Side chains at the interface of a Ycf23 minibinder

An arginine sits among the leucines of a helical patch on Ycf23, an uncharacterized protein from Cyanidium caldarium, placing a positive charge beside a greasy surface. A 66-residue minibinder is modelled against this patch through its second and third helices.

Target sequence: MVNKSQVLLDIANKKAIKVISGLTNLNYEHVLTIARASQRACVSYIDIAADPQLVKVVKANVNIPICVSGLEIQPIYNAVLAGADLIEVGNYESLYKRNTVLSVCKIITLVEEIKKLCPRVPLTVTIPYILNQKDQINLCKQLESLRVDYIQTEGNSISKCKNHCVQDLLRLSLQTLACTYELVKHTQLPIICSSGLSDVTVPLAFSLGASGIGIGKFVTSYYEEEKIVSILSKIKKIVSGTRSYQACE

Starting binder: GKEELDRALDRLVAKVEAGGTKPEIERNARKLIYVARAMLADDDPDPDDVYWMIRFIRALIDIIDS

Here is the predicted structure of the unmutated complex.
Amino acid sequence: MVNKSQVLLDIANKKAIKVISGLTNLNYEHVLTIARASQRACVSYIDIAADPQLVKVVKANVNIPICVSGLEIQPIYNAVLAGADLIEVGNYESLYKRNTVLSVCKIITLVEEIKKLCPRVPLTVTIPYILNQKDQINLCKQLESLRVDYIQTEGNSISKCKNHCVQDLLRLSLQTLACTYELVKHTQLPIICSSGLSDVTVPLAFSLGASGIGIGKFVTSYYEEEKIVSILSKIKKIVSGTRSYQACE
Amino acid sequence: GKEELDRALDRLVAKVEAGGTKPEIERNARKLIYVARAMLADDDPDPDDVYWMIRFIRALIDIIDS
Repeated sequence: MVNKSQVLLDIANKKAIKVISGLTNLNYEHVLTIARASQRACVSYIDIAADPQLVKVVKANVNIPICVSGLEIQPIYNAVLAGADLIEVGNYESLYKRNTVLSVCKIITLVEEIKKLCPRVPLTVTIPYILNQKDQINLCKQLESLRVDYIQTEGNSISKCKNHCVQDLLRLSLQTLACTYELVKHTQLPIICSSGLSDVTVPLAFSLGASGIGIGKFVTSYYEEEKIVSILSKIKKIVSGTRSYQACE
Repeated sequence: GKEELDRALDRLVAKVEAGGTKPEIERNARKLIYVARAMLADDDPDPDDVYWMIRFIRALIDIIDS
């Protein structure tokens, strides 16, 4: 409960940082490296595959809250029994790669099953970017009525350039940033902005009304713990509003 | 298209140059202006990037106006 309370408090204070290792990432050594770096950088929580053994291993090695991402009830439930602190219905990239989708009907059914089996575990749902704006808004309203705790945006983060310049970094997140602003106007649920975010685009997400951000491939492309800590510490400093404390310089 | 982007960009530039924009919002707007100008200079920009850039520019204008 203490860990859950701190995650929800960070969301309420519009400073939540989630590090996303990936729905299908079962490389235990890499996930542990990400988890240790996330704890060292004082991010809010991490998001890992809904695998009970992975949850047990990560819980044994770090104290930060663990969210599991899943698309089916049984892996999610088993991960909660293994000690997961939060649940996400999301991380649809693996489905999109197979040219499949999780329909709104199936998302709602899964949410209902989770609320029945895990009623005290905070729940978030990623809003699929393939839905048009009307259907995204309707989904958010259904999730409000089901008492989901917060939602996450995503976008199609296809890079058109190989350079790490500002143009490329911004292009990766244009859709999720725009969707964040649109959904903020139509739901009272807090929003975690994710997909293609980097240290350049994180400030934009908060300006658009996000309550937090999810960082994935910008971090998980590295395997050295010190490098990941360095990147996450920079993001933490940006999110913590260091400029706010320094506004009177 | 690019004509719509150009018009949206002109509105954002006008809002920023009018003054009174919070410094954080102005910094974000200037990043967006830089990238949007590069898209307009590109002979063949990705149409999805143009579409989402227009929508993002409009969102930022709404924030400035609010």

Every structure and outcome here is computed, not measured. Each trial is compared with the reference, the best design so far, beginning with the starting binder. Residues numbered up to 66 are the binder's, while higher numbers, including that arginine, R171, are the target's.

Trial 1. Problem: The binder's W52 lies against the target's L174, Q175, A178 and C179, and D62, also on helix 3, touches Y181. Can I order W52F with D62E without worrying about losing binding? Solution: Not quite, as predicted binding slips slightly. The variant has no reliable pose, so contacts cannot show whether the smaller ring or the longer acid is responsible. The reference stays.

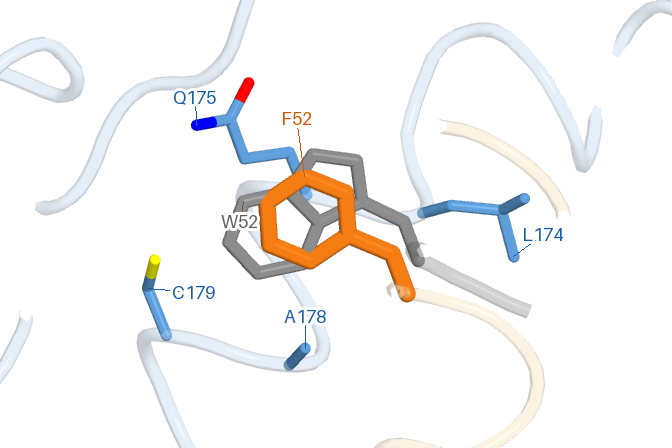
W52F beside L174, Q175, A178 and C179, with the old side chain gray, the new one orange and target residues blue. Each close-up shows one of several predicted models, with close polar atoms joined by dashes; the text follows the consensus of the predictions, so the two can differ.

Trial 2. Problem: Neither D6 on helix 1 nor L60 on helix 3 touches the target consistently. Suppose D6Q and L60Y are present: does the binder become poorer? Solution: No, it is predicted to be slightly better, and both substitutions enter the reference. Y60 rests against L208 and hydrogen bonds to S207, which loses its bond to the binder's N28. Q6 still has no steady partner, so the likelier contributor is tyrosine, whose ring and hydroxyl suit adjacent leucine and serine.

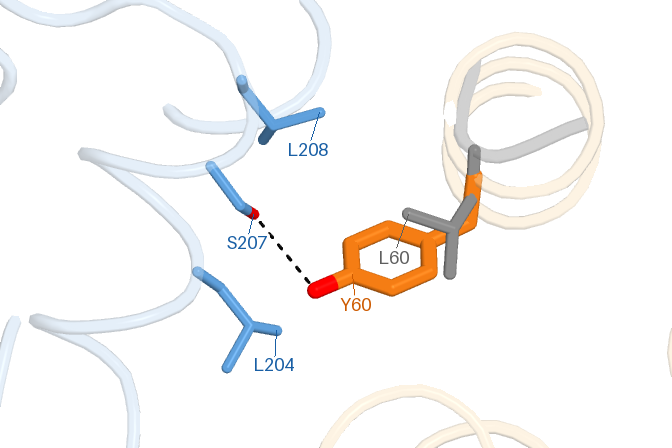
L60Y with the target's L204, S207 and L208.

Trial 3. Problem: On helix 2, N28 touches L204 and L32 touches L170, while the loop residue D42 has no lasting contact. Is the variant with N28Q, L32V and D42E worth pursuing for binding? Solution: No, it is predicted to bind far worse and is set aside. No dependable pose emerges. Valine is shorter than leucine and less comfortable in a helix, which may matter, but this trial cannot separate the substitutions.

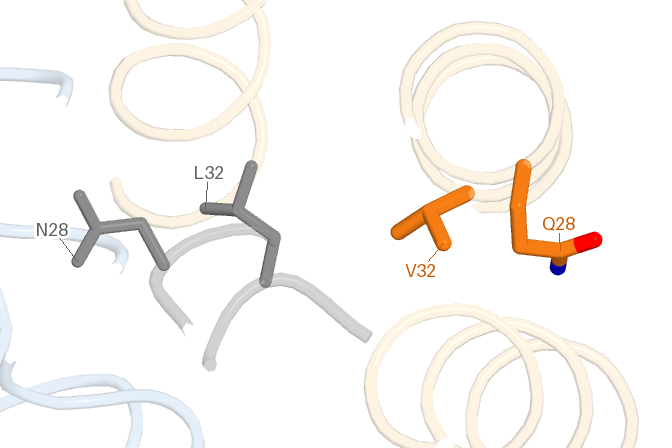
N28Q and L32V, with the old binder laid onto the new pose.

Trial 4. Problem: A38 on helix 2 sits against Q167, and W52 covers the patch around L174 and A178. Is the variant with A38N and W52Q predicted to bind more strongly? Solution: No, its computed binding is far weaker, and the reference stands. The pose is uncertain. Replacing a broad aromatic face with a polar amide plausibly costs hydrophobic packing, although A38N may share the blame.

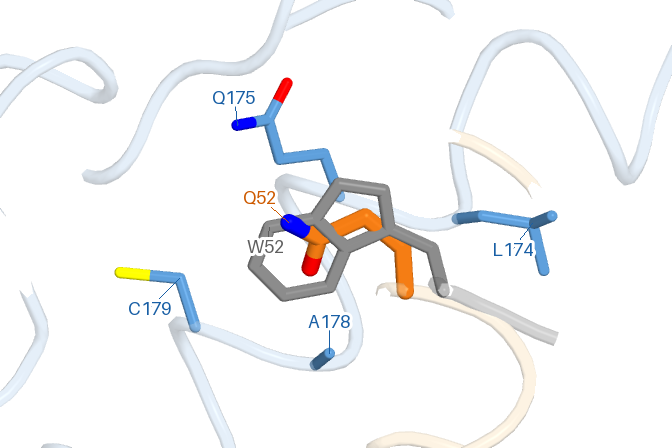
W52Q with the target's L174, Q175, A178 and C179.

Trial 5. Problem: A38 touches Q167, R55 hydrogen bonds to Q133, and I63 leans on Y181 and L208. Can I order A38Y, R55Q and I63L together without risking binding? Solution: No, binding is expected to drop, so none is kept. Y38 still meets Q167, but Q55 gives up the hydrogen bond and only grazes A178, while L63 shifts to S207. Elsewhere, F56 loses L174 and Y34 loses Q167. These losses seem to outweigh new contacts with Y245 and E249 near the target's C terminus.

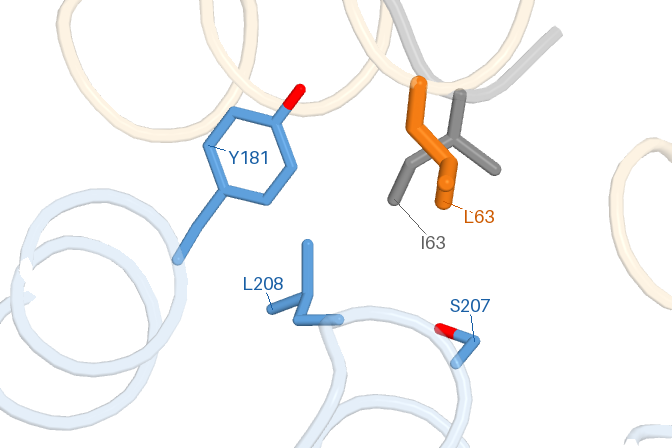
I63L with the target's Y181, S207 and L208.

Trial 6. Problem: V35 on helix 2 meets Q167 and L170, and I63 meets Y181 and L208. Suppose V35Q and I63S make both positions polar: is this a poorer binder? Solution: No, it is modelled as about equally good, and the reference is unchanged. Q35 touches Q167 and R171, while S63 retains Y181. Salt bridges appear from K22 to E249 and from D48 to K160, perhaps offsetting the lost leucine contacts.

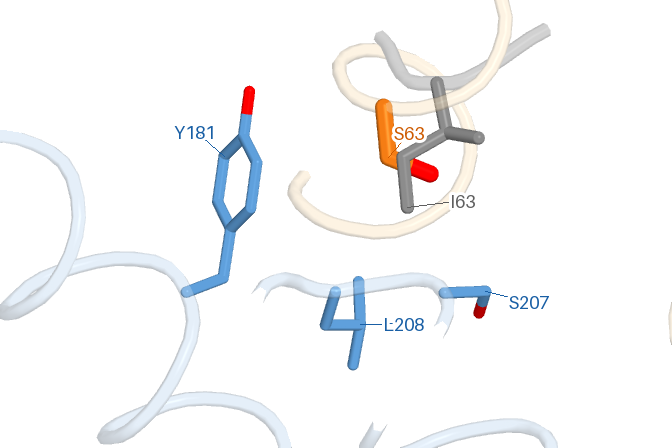
I63S with the target's Y181, S207 and L208.

Trial 7. Problem: E24 on helix 2 has no steady partner, N28 touches L204, and the loop residue D46 just brushes R171. Is the variant with E24D, N28Q and D46P worth pursuing? Solution: Not for binding, which is predicted to stay about level, so it is not kept. D24 reaches Y245, Q28 touches P203 and L204, and P46 still skims R171. The binder's L32 trades L170 for L204, suggesting an interface rearranged with little net benefit.

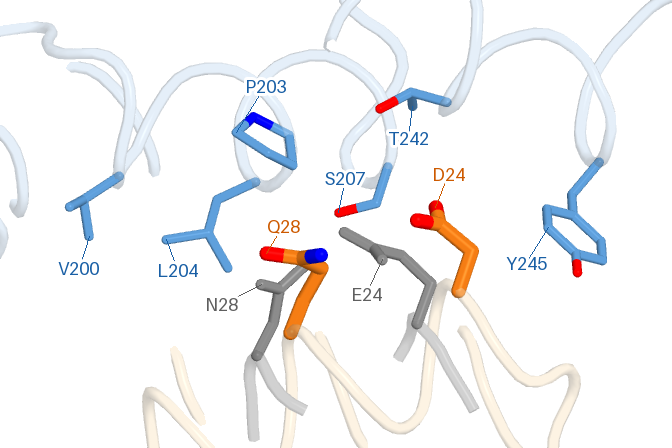
N28Q and E24D with target residues including P203, L204, S207 and Y245.

Trial 8. Problem: On helix 3, R55 hydrogen bonds to Q133 and A59 lies against Y181. Is the variant with R55H and A59Y predicted to bind more strongly? Solution: No, the prediction is weaker binding, and the reference holds. Without a trustworthy pose, the reasons are tentative: histidine may fall short of Q133, or tyrosine may crowd a spot where alanine fits.

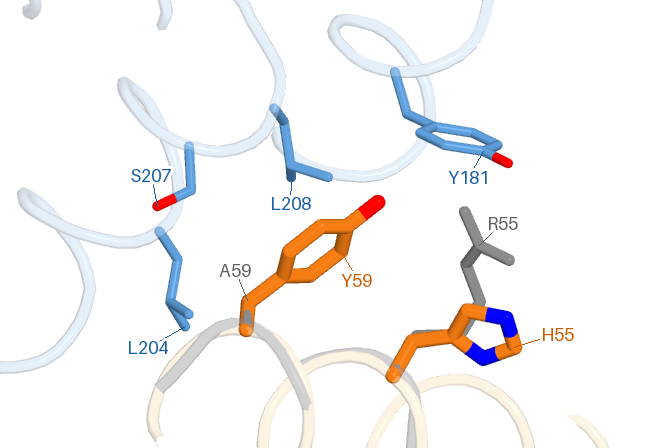
A59Y and R55H with the target's Y181, L204, S207 and L208, the old binder laid onto the new pose.

Trial 9. Problem: D42, in the loop between helices 2 and 3, makes no consistent target contact. Can I order D42E alone without worrying about binding? Solution: Yes, predicted binding improves greatly, and this becomes the reference. E42 forms a salt bridge with R171, probably because one extra methylene brings the same charge within reach. R55 also pairs with E182, and Y60 settles against L204 and S207. The drop in trial 3 now points more toward L32V or the combination, since N28Q is tolerated in trial 7.

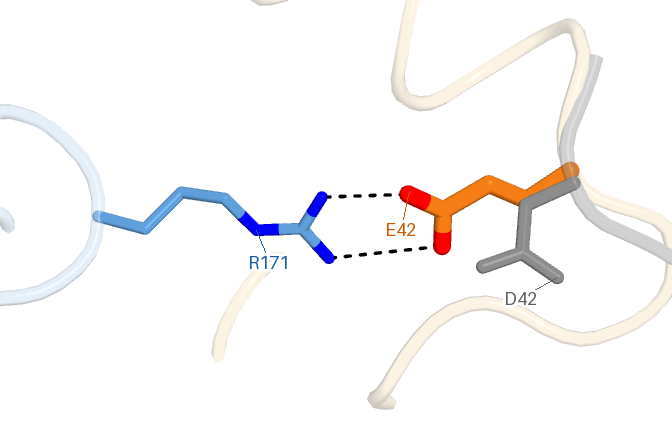
D42E with the target's R171.

Trial 10. Problem: D49 on helix 3 also forms a salt bridge with R171, and A59 touches Y181. Suppose D49W and A59M are present: does the binder become poorer? Solution: Yes, it is predicted to be far poorer, and both are discarded. The binder cannot be placed with confidence. Tryptophan removes a charge partner for R171 and both substitutions add bulk, so lost pairing and crowding are each plausible.

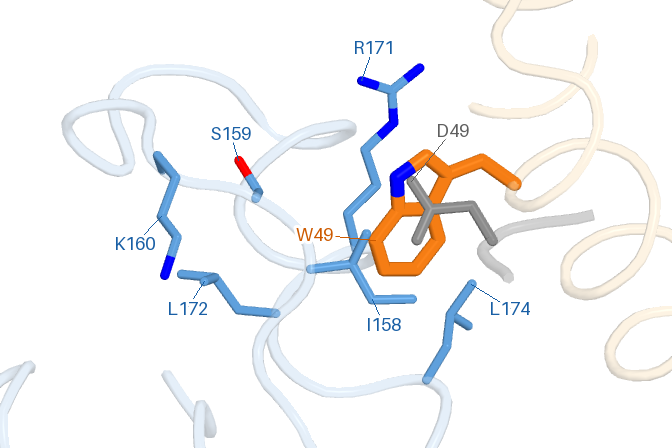
D49W with target residues including K160, R171, L172 and L174.

Trial 11. Problem: V35 touches Q167 and L170, E42 pairs with R171, and W52 covers L174, Q175, A178 and C179. Is the variant with V35R, E42Y and W52L worth pursuing? Solution: No, modelled binding is far worse, so the reference remains. There is no settled pose to inspect. Losing the acid, adding positive charge near R171 and removing the aromatic ring could each contribute.

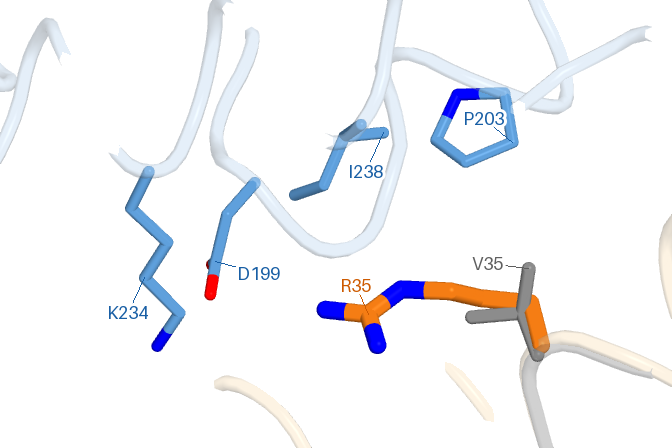
V35R with the target's D199, P203, K234 and I238, the old binder laid onto the new pose.

Trial 12. Problem: On helix 2, I25 only grazes S207, while V35 meets Q167 and L170. Is the variant with I25W and V35L predicted to bind more strongly? Solution: No, it is expected to bind far more weakly and is dropped. W25 reaches E249, and L35 adds R171 and L174 to valine's contacts. However, the salt bridges from D49 to R171 and from R55 to E182 disappear, and F56 leaves L174. The larger side chains may nudge the binder away from more valuable interactions.

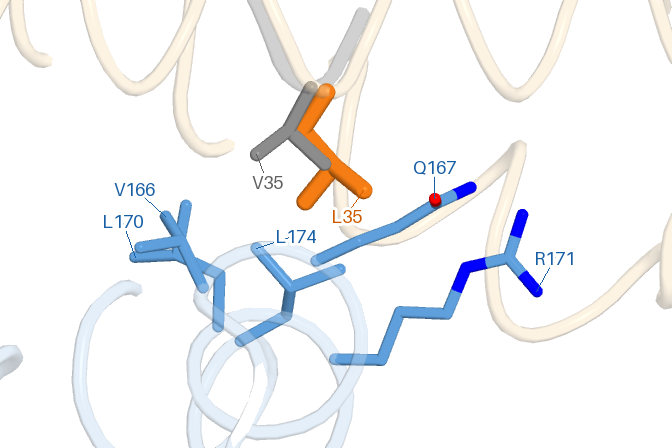
V35L with the target's V166, Q167, L170, R171 and L174.

Trial 13. Problem: K31 on helix 2 hydrogen bonds to the backbone of V200. On helix 3, F56 lies among L174, L177, L204 and L208, and D62 hydrogen bonds to Y181. Can I order K31L, F56L and D62E without losing binding? Solution: Yes, a large gain is predicted, and all three join the reference. L31 nestles against V166 and L204, and L56 against L177, A178 and L208. E62 keeps the bond to Y181, lies against it and forms a salt bridge with K185, while N28 regains its bond to S207. Better hydrophobic fit and a longer acid may both help, but no substitution earns the credit alone.

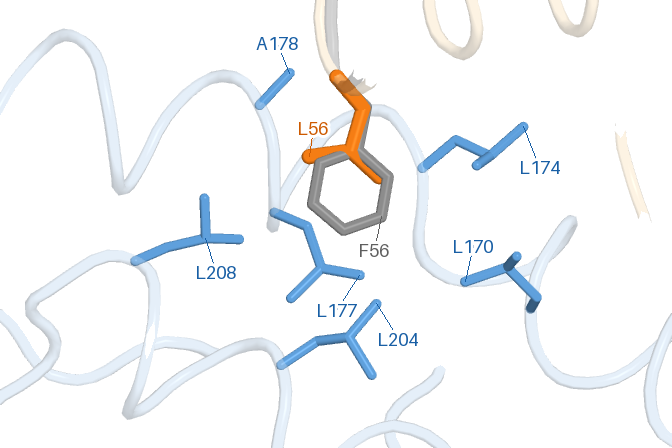
F56L with the target's L170, L174, L177, A178, L204 and L208.

Trial 14. Problem: W52 still spans L174, Q175, A178 and C179. Suppose W52F is the only substitution: is the binder poorer? Solution: No, it is predicted to be about as good, and the reference keeps W52. F52 holds L174 and Q175, while E24 picks up Y245 and Q246. A smaller aromatic ring seems sufficient in this background.

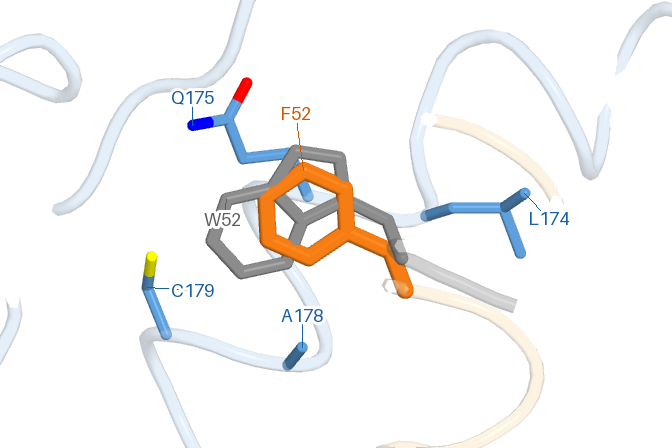
W52F with the target's L174, Q175, A178 and C179.

Trial 15. Problem: In the reference, E24 has no stable contact with the target. Is the E24M variant predicted to bind more strongly? Solution: No, computed binding is comparable, so E24 stays. M24 touches T242 and Y245, and K22 pairs with E249. Contacts near the target's C terminus apparently add little.

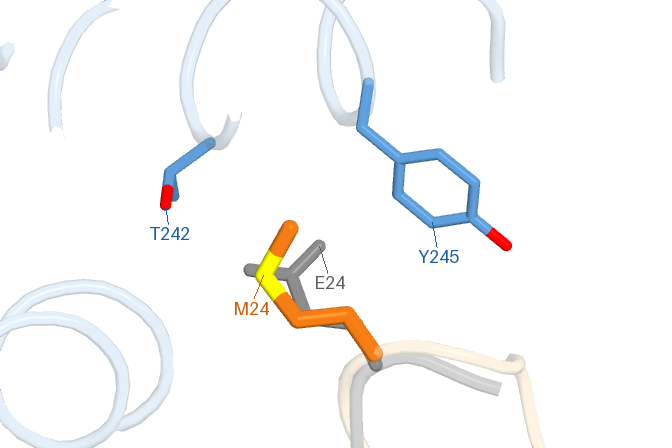
E24M with the target's T242 and Y245.

The best design overall comes from trial 13 and carries D6Q, K31L, D42E, F56L, L60Y and D62E. Its interface is modelled with confidence, and it is predicted to bind far better than the start.

Final binder: GKEELQRALDRLVAKVEAGGTKPEIERNARLLIYVARAMLAEDDPDPDDVYWMIRLIRAYIEIIDS

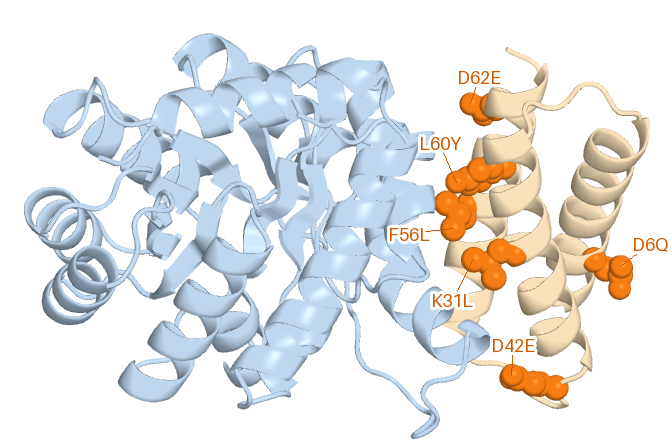
The whole final complex, with the target pale blue, the binder pale orange and side chains that differ from the start as orange spheres.

What does this target want? The predictions favor acids that reach its R171: glutamate at binder position 42, the clearest isolated gain, alongside D49. They favor moderately sized hydrophobic side chains over the leucine-rich surface, supplied by L31, L32, V35, M53 and L56, plus tryptophan or phenylalanine at 52. Along helix 3, the preferred design has R55 bonding to Q133, a small A59 against Y181, Y60 at S207 and L208, and E62 reaching Y181 and K185. Positions 35 and 63 tolerate glutamine and serine when tried together.

The predictions disfavor variants that remove the acids around R171, lose the ring at 52, shorten L32, replace R55, enlarge A59 or add bulk at 25 and 35 together. Each of those warnings comes from combined substitutions, so individual blame remains uncertain. Extra contacts with the target's C-terminal stretch bring no predicted gain in these trials.